# Changing a minibinder against a DUF1062 protein

The target is a DUF1062 domain-containing protein from Paenibacillaceae, or possibly one domain of it. The binding site centres on two strands and the loops that follow them.

Target sequence: MSYTIQCQIVAQEPPKVEHHCQACKKSAEFYCSEKFRVNAQQKHIDVWLIYKCVYCDSTWNLPVISRVRIGGIDKNLYQKFMNNDRETAWTYAFQIERLRKLCNSVNTNIKYTTVSKPIKLESGDVTIHLVSPYKFDLRLDKLLVQVLGISRSKLYQMVEGGRIRTKPQVSIKHKIKHDVEITIKGEASNITF

Starting binder, 63 residues: MSGEDREVSLEEFLAEAREMGKSEAFLAAVRRQLPNQRWIFSNRRALRRFIRTLYDAYRRYFA

The predicted pose of the binder on its target:
């Protein structure tokens, strides 16, 4: 018997960034407040995503939209800025390559939790489809330990035994950013990959 | 020694979620999938905010 499940990857928070803090007078870590600053002056709209120093709560504003004509912005998007829509804020906060250009560094050690239906390897082969709404680096072995609820030692035993396949094929120690399909032979199977 | 962040155990996480009125199905799912999970939060508000996020993700998979 084989079956497919989806496994959603839920980040705990957007990545923090390292930026100069004027109040602390040194480089400091800033967190995403999930709030926007919107300025509509002189027929132009400017939007920033507000970041705050973890130590003193001083503000650093991440540019999101600069000098866009009022008629040039989607009405729904503008309302999302005005309402501090969280999914919109996280979309910008996870633009890691853009953040690297604007900050000293980006903390890519992002904590997450997985959500899926129960996986019962004694019940048959399983195909796992990973779904992540935001792009960030994941260690596949750490992910599978959490998803399967097994030890790292057991996971590597399964890999050595040819019981795990990925599409596209990657090493179990590889970092992934894209949806990956993982197929695992059940405990009763005498067939390996 | 920092007093800013603290570790939250699975039992503590589940107790908070139950106090927030989250379903027993959700609590059981978290316990089953994450029996040794520990989290780090700066305060109770951050913990509660993440519980809501995780519950919303849970509902999308079991709706």
């Amino acid at each position: 018997m084989s079956y497919t499940i989806q496994c959603q990857i839920v980040a705990q928070e957007p990545p923090k960034v390292e930026h100069h803090c004027q109040a602390c007078k040194k480089s400091a870590e800033f967190y995403c407040s999930e709030k926007f600053r919107v300025n509509a002056q002189q027929k132009h709209i400017d939007v920033w995503l507000i970041y705050k120093c973890v130590y003193c709560d001083s503000t650093w504003n991440l540019p999101v939209i600069s000098r866009v004509r009022i008629g040039g912005i989607d009405k729904n998007l503008y309302q999302k800025f005005m309402n501090n829509d969280r999914e919109t804020a996280w979309t910008y906060a996870f633009q890691i390559e853009r953040l690297r250009k604007l900050c000293n560094s980006v903390n890519t050690n992002i904590k997450y939790t997985t959500v899926s239906k129960p996986i019962k390897l004694e019940s048959g082969d399983v195909t796992i489809h990973l779904v992540s709404p935001y792009k960030f680096d994941l260690r596949l072995d750490k992910l599978l330990v959490q998803v399967l609820g097994i030890s790292r030692s057991k996971l590597y035993q399964m890999v050595e035994g040819g019981r795990i396949r990925t599409k596209p094929q990657v090493s179990i120690k590889h970092k992934i950013k894209h949806d990956v399909e993982i197929t695992i032979k059940g405990e009763a199977s005498n067939i390996t990959f | 020694m920092s007093g800013e962040d603290r570790e939250v155990s699975l039992e503590e996480f589940l107790a908070e979620a139950r106090e927030m009125g989250k379903s027993e199905a959700f609590l059981a799912a978290v316990r089953r999938q994450l029996p040794n999970q520990r989290w780090i939060f700066s305060n109770r508000r951050a913990l509660r905010r993440f519980i809501r996020t995780l519950y919303d993700a849970y509902r999308r998979y079991f709706a």

The binder's third helix lies against target Q6, Q8, V10, T113 and V115, while its preceding loop reaches target Q12. Every structure and binding outcome here is computed, not measured.

## R32Q/L34F/Y61L

Binder R32 rests on target P118, and binder L34 on target T113 and Q146. Binder Y61 covers target Q6, C7, Q8 and V115, hydrogen bonding to the Q8 backbone.

With these changes, the complex is predicted to form about as readily, so the starting design stays. Binder Q32 has no steady partner, F34 keeps only target T113, and L61 gives up target C7 and the hydrogen bond. Those contacts may be dispensable.

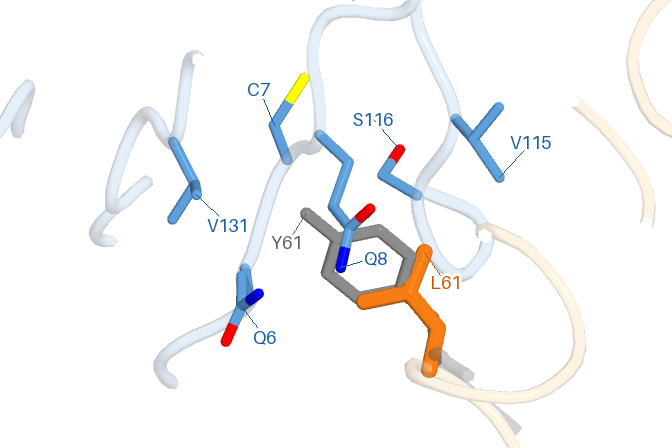
Y61L beside target Q6, Q8 and V115, with the old side chain gray, the new one orange and target residues blue. These views use one predicted model apiece and draw its polar contacts as dashes; the text goes by what most predictions agree on, which may be fewer bonds.

## E4K/L10V/Y61I

Binder E4 and L10 have no steady target contact, while Y61 again sits on target Q6, C7, Q8 and V115.

This mutant is predicted to rank above the start and becomes the best design so far. Binder I61 packs on target Q6, Q8, V115 and S116, while K4 and V10 stay clear. A compact, branched side chain may suit this spot between the strands, though the other changes could contribute.

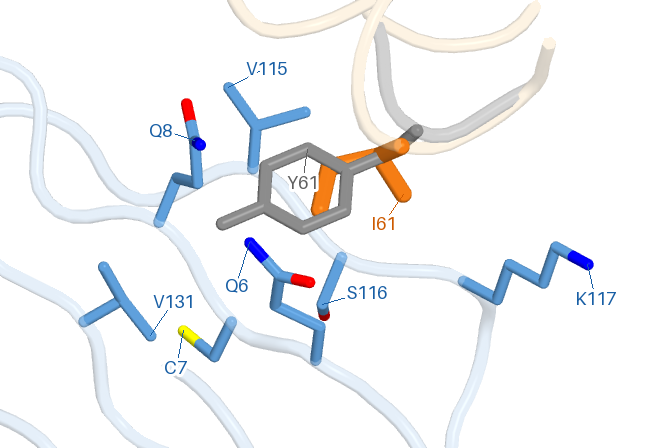
Y61I with target Q6, Q8, V115 and S116.

## A57Y/I61L/F62Q

Binder A57 touches target V115, I61 spans both strands, and F62 lies on target S116 and K117.

The modelled grip is looser than before. Binder Y57 meets target Q8 and V10, L61 loses target Q6, and Q62 has no steady contact. Binder R60 also loses its hydrogen bond to target Q8. Crowding at 57 or losing the ring at 62 could be responsible.

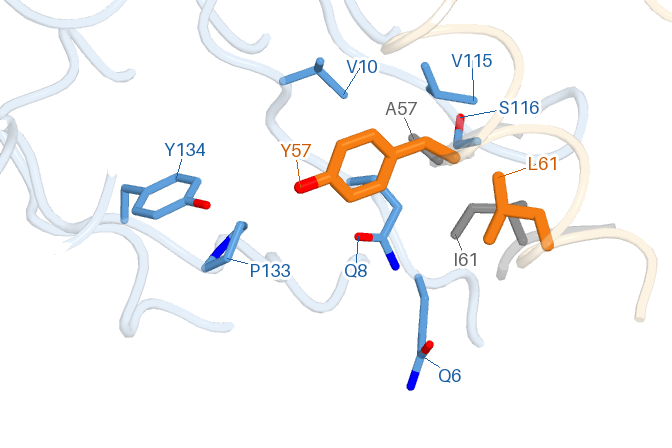
I61L and A57Y near target Q6, Q8, V10 and V115.

## L54W

Binder L54, in the third helix, packs on target V10, T113 and V115.

Its replacement is predicted to bind about equally and is not kept. Tryptophan still covers both valines and hydrogen bonds to target T113, but binder W39 loses its own bond to that threonine. One bond may simply replace the other.

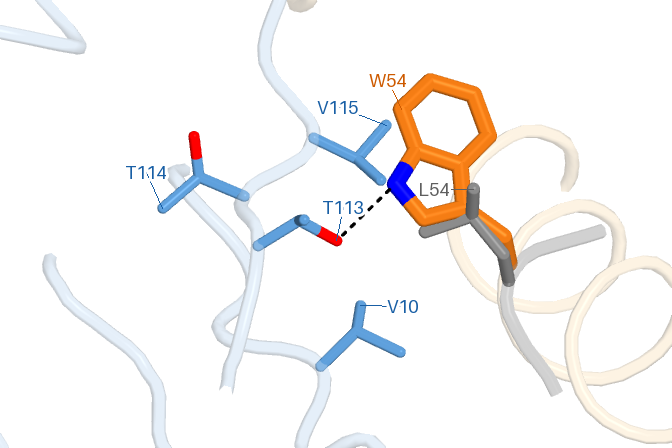
L54W among target V10, T113 and V115.

## L34I/F50L/F62P

Binder L34 touches target T113, F50 packs on target V10 and Q12, and F62 on target S116 and K117.

This mutant is expected to come out far behind the best design so far. No reliable bound structure emerges, so contacts cannot explain it. Removing two contacting rings and putting proline in a helix are both plausible costs.

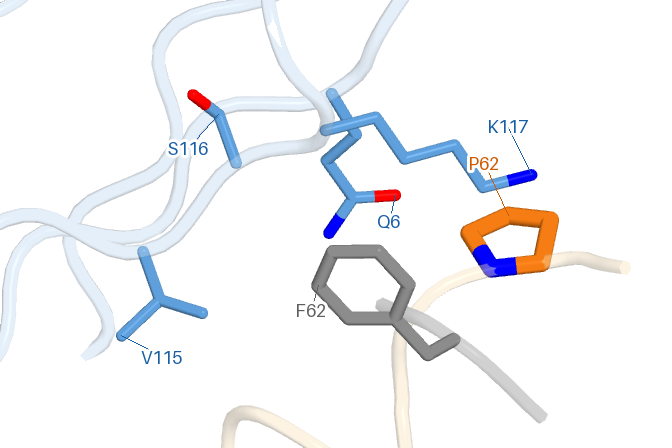
F62P, laid onto the earlier design's pose, near target S116 and K117.

## F62Y

Binder F62, at the end of the third helix, rests on target S116 and K117.

Tyrosine brings a predicted gain in binding and is carried forward. Binder Y62 packs on target K117, with no new contact to explain the gain. Its hydroxyl may suit this polar edge while the ring preserves packing.

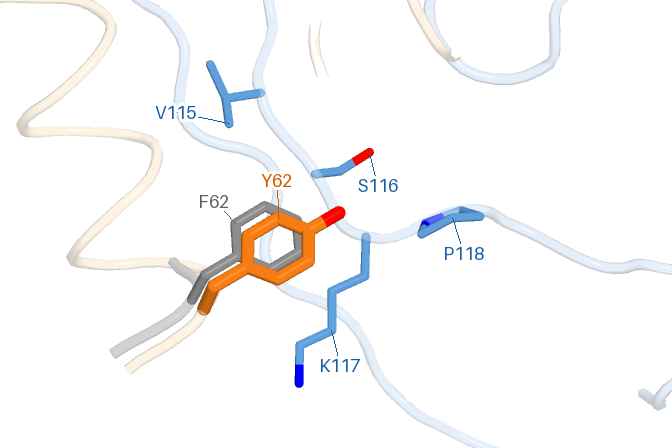
F62Y beside target S116 and K117.

## R49Y/R60S/Y62W

Binder R49 grazes target E34 and R86, R60 packs on and hydrogen bonds to target Q8, and Y62 rests on target K117.

The complex is predicted to form far less readily, and its arrangement is too uncertain to read. Serine may be too short to reach target Q8, but the three changes cannot be separated.

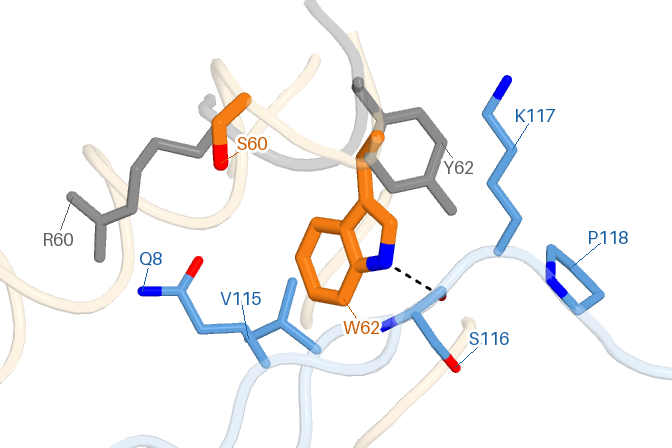
Y62W and R60S near target Q8, S116 and K117.

## K4H/R32Y/F41S

Binder K4 and R32 only brush target V54 and P118, respectively. Binder F41, in the loop, packs on target Q12.

This mutant likely ranks far below the best design so far. Binder H4 reaches target Y55, but Y32 and S41 have no steady partners. Losing the ring against target Q12 is one possible cause.

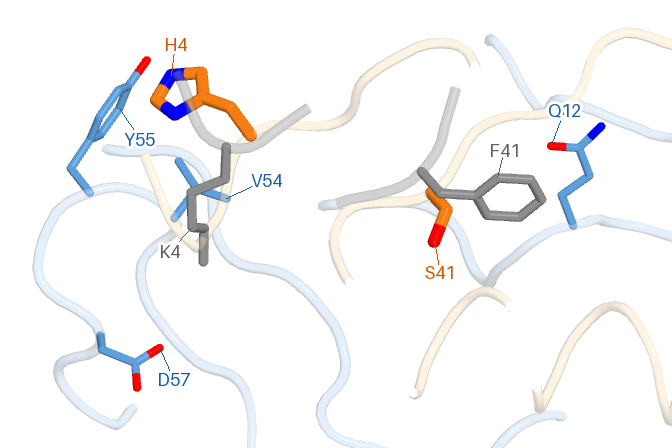
K4H and F41S with target Q12, V54 and Y55.

## R32I/F41M/I61W

Binder R32 grazes target P118, F41 meets target Q12, and I61 packs on target Q6, Q8, V115 and S116.

The computed grip is far looser. Binder I32 has no steady contact and M41 keeps target Q12, but W61 holds only target Q8. Binder F50 and T53 both leave target V10, suggesting that the helix shifts, perhaps to accommodate the bulky tryptophan.

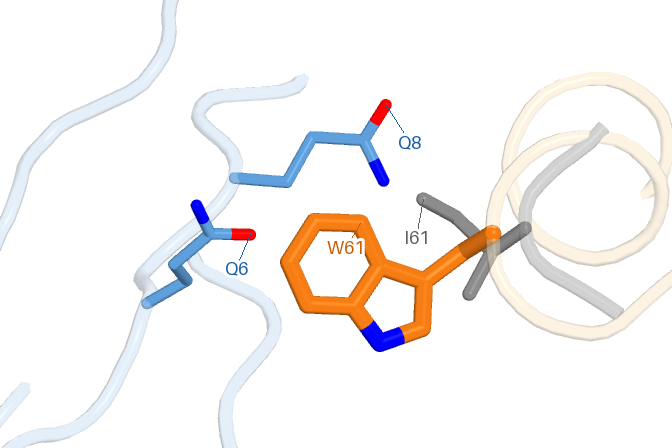
I61W near target Q6 and Q8, with the old binder laid onto the new pose.

## G3F/I40S/L54W

Binder G3 has no steady contact, I40 hydrogen bonds through its backbone to target Q12, and L54 packs on target V10, T113 and V115.

Predicted binding is better, and all three changes are carried forward. Binder F3 stays clear, S40 keeps the backbone bond, and W54 covers the valines and bonds to target T113 in place of binder W39. Binder Q33 gains hydrogen bonds to target T114. Since L54W alone makes no predicted difference, the gain seems to need at least one companion change.

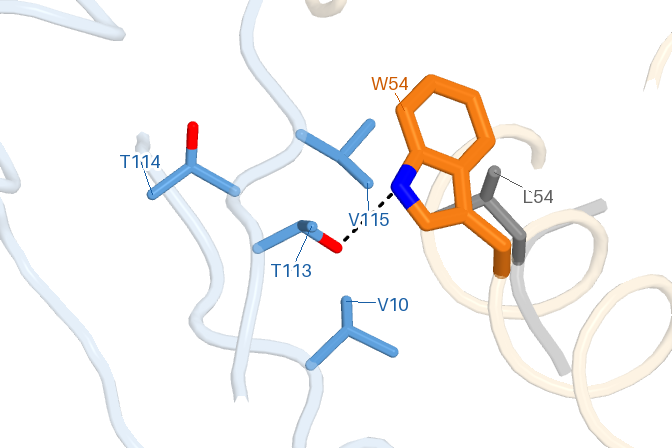
L54W with target V10, T113, T114 and V115.

## Q33E

Binder Q33, in the second helix, hydrogen bonds to the backbones and side chains of target T114 and S116, and packs on T114 and V115.

This mutant is expected to fall far behind. Binder E33 keeps only the packing on target V115. Glutamine's amide can both donate and accept hydrogen bonds, whereas charged glutamate only accepts, which probably breaks the network.

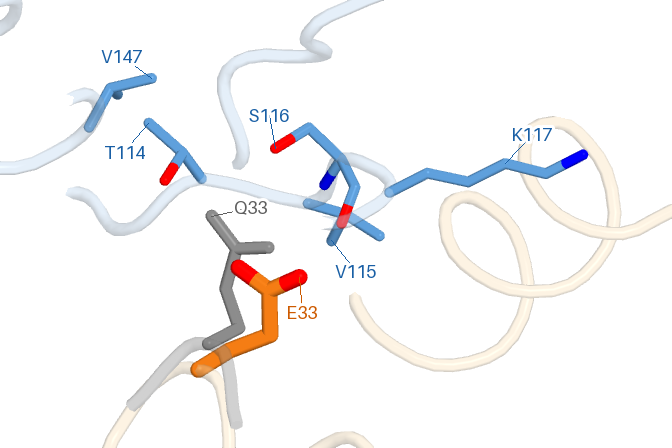
Q33E beside target T114, V115 and S116.

## E19R/Q33E/L34N

Binder E19, in the first helix, has no steady contact. Binder Q33 bonds to target T114 and S116, and L34 packs on target T113 and Q146.

The predicted result is little difference in binding, so nothing is kept. None of the new residues holds the target steadily, but binder S42 gains hydrogen bonds to target E13 and binder K4 packs on target V54. A rearranged interface may offset the loss at 33.

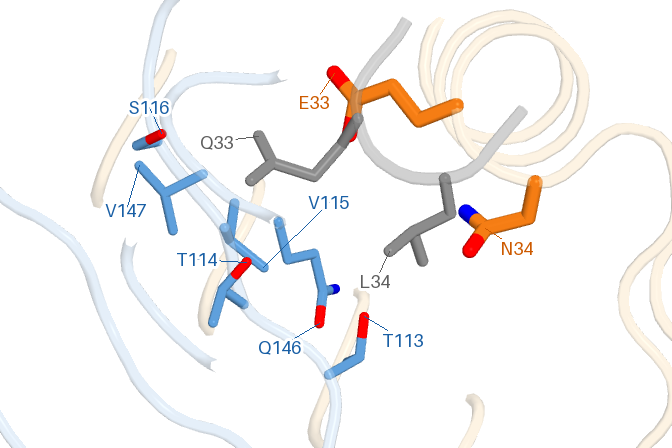
Q33E and L34N near target T113, T114, S116 and Q146.

## E19R

Here only binder E19 changes, a position without a steady target partner.

The complex is predicted to form as readily as before, and the change is not kept. Binder R19 also stays clear, so this charge reversal seems irrelevant to the interface.

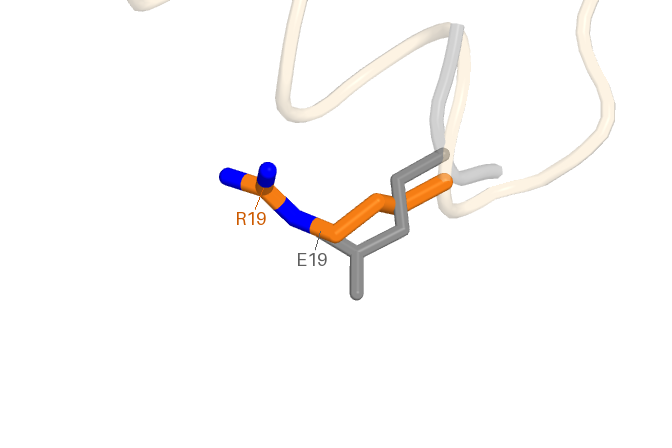
E19R, with no target residue close enough to draw.

## R60I

Binder R60, late in the third helix, hydrogen bonds to target Q8.

The mutant likely ranks below the best design so far. Binder I60 merely skims target Q6 and Q8, and binder Q33 loses a bond to target S116. Isoleucine's side chain cannot hydrogen bond, so this position appears to favor a long polar residue.

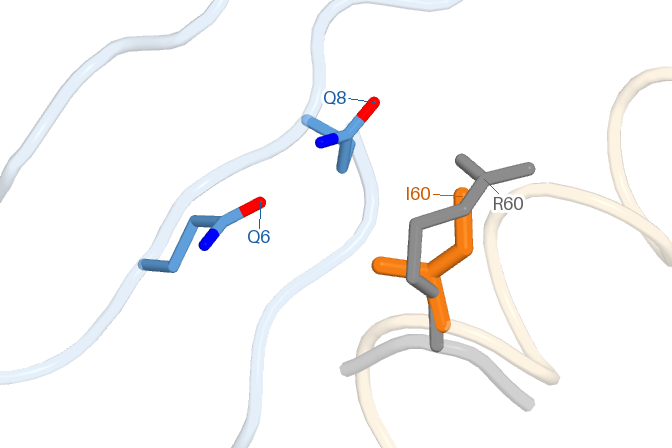
R60I near target Q6 and Q8.

## Q33E/L34N/R52E

Binder Q33 bonds to target T114 and S116, L34 touches target T113 and Q146, and R52 has no steady contact.

The modelled grip is no tighter or looser, leaving the best design so far unchanged. None of the three replacements makes steady contact, and binder S42 again bonds to target E13. L34N is common to both mutants that tolerate Q33E, so it probably enables the compensation.

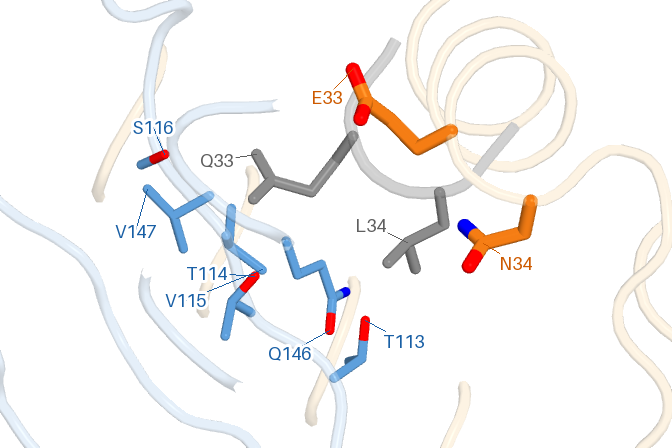
Q33E and L34N with target T113, T114, S116 and Q146.

## Q33T

Binder Q33 again starts with its hydrogen bonds to target T114 and S116.

With threonine, predicted binding is far worse. Binder T33 hardly reaches either residue, and neighbouring R32 and L34 lose target P118 and Q146, respectively. Polarity alone seems insufficient without glutamine's length.

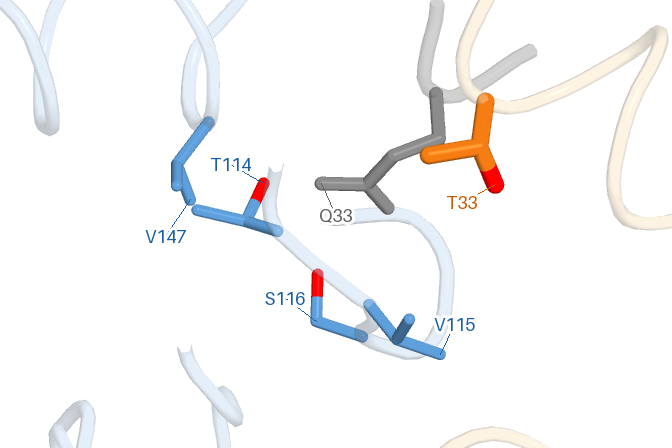
Q33T near target T114 and S116.

## R32Y/R49N/Y58R

Binder R32 packs on target P118 and Y58 grazes target V115. Binder R49 forms a salt bridge with target E34, close to the like-charged target R86.

This mutant is expected to come out far behind. Binder Y32 has no steady contact, N49 hydrogen bonds to target E34 and packs on R86, and R58 packs on target V115. Losing the salt bridge may matter, as may the disappearance of binder Q33's bonds to target T114.

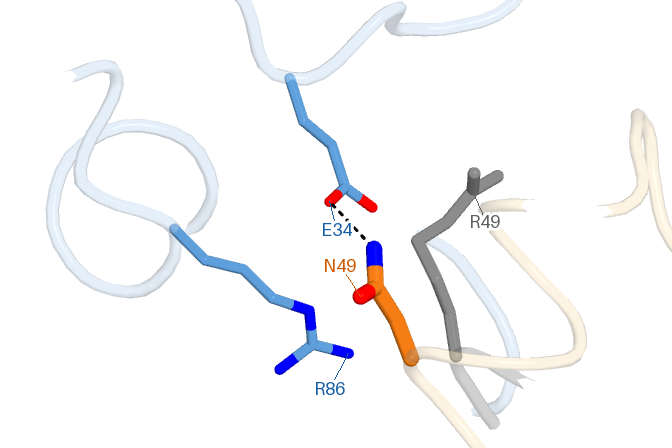
R49N with target E34 and R86.

## What this target wants from a binder

The best design overall carries G3F/E4K/L10V/I40S/L54W/Y61I/F62Y. It has a confidently modelled interface and is predicted to bind far better than the start.

Final sequence: MSFKDREVSVEEFLAEAREMGKSEAFLAAVRRQLPNQRWSFSNRRALRRFIRTWYDAYRRIYA

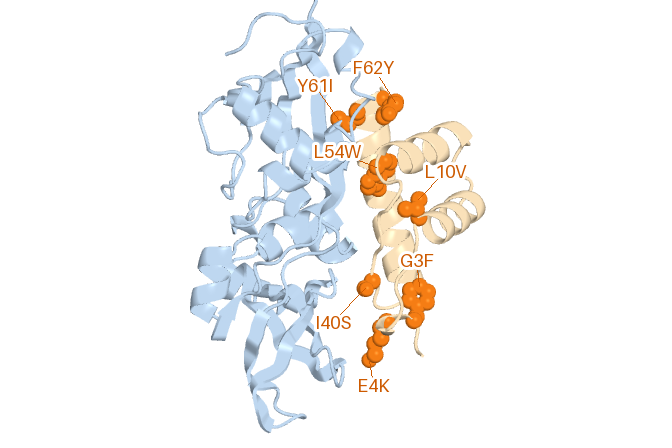
The final complex, with the target pale blue, the binder pale orange and side chains that differ from the start as orange spheres.

The predictions favor a third helix that lays hydrophobic side chains across both target strands. Binder F50 and T53 cover target V10, small A57 and branched I61 meet target Q8 and V115, and position 54 spans the valines with either leucine or tryptophan.

Single changes give the clearest guidance on the polar contacts. They favor binder Q33 against target T114 and S116, R60 against target Q8, and tyrosine over phenylalanine at 62, where the final design also bonds to the target S116 backbone. With less certainty, the predictions favor keeping binder F41 on target Q12 and R49 paired with target E34.

They disfavor threonine at binder position 33, glutamate there without L34N, and isoleucine at 60. Bulky rings at 57 or 61 and proline at 62 also look risky, although each appears only alongside other changes.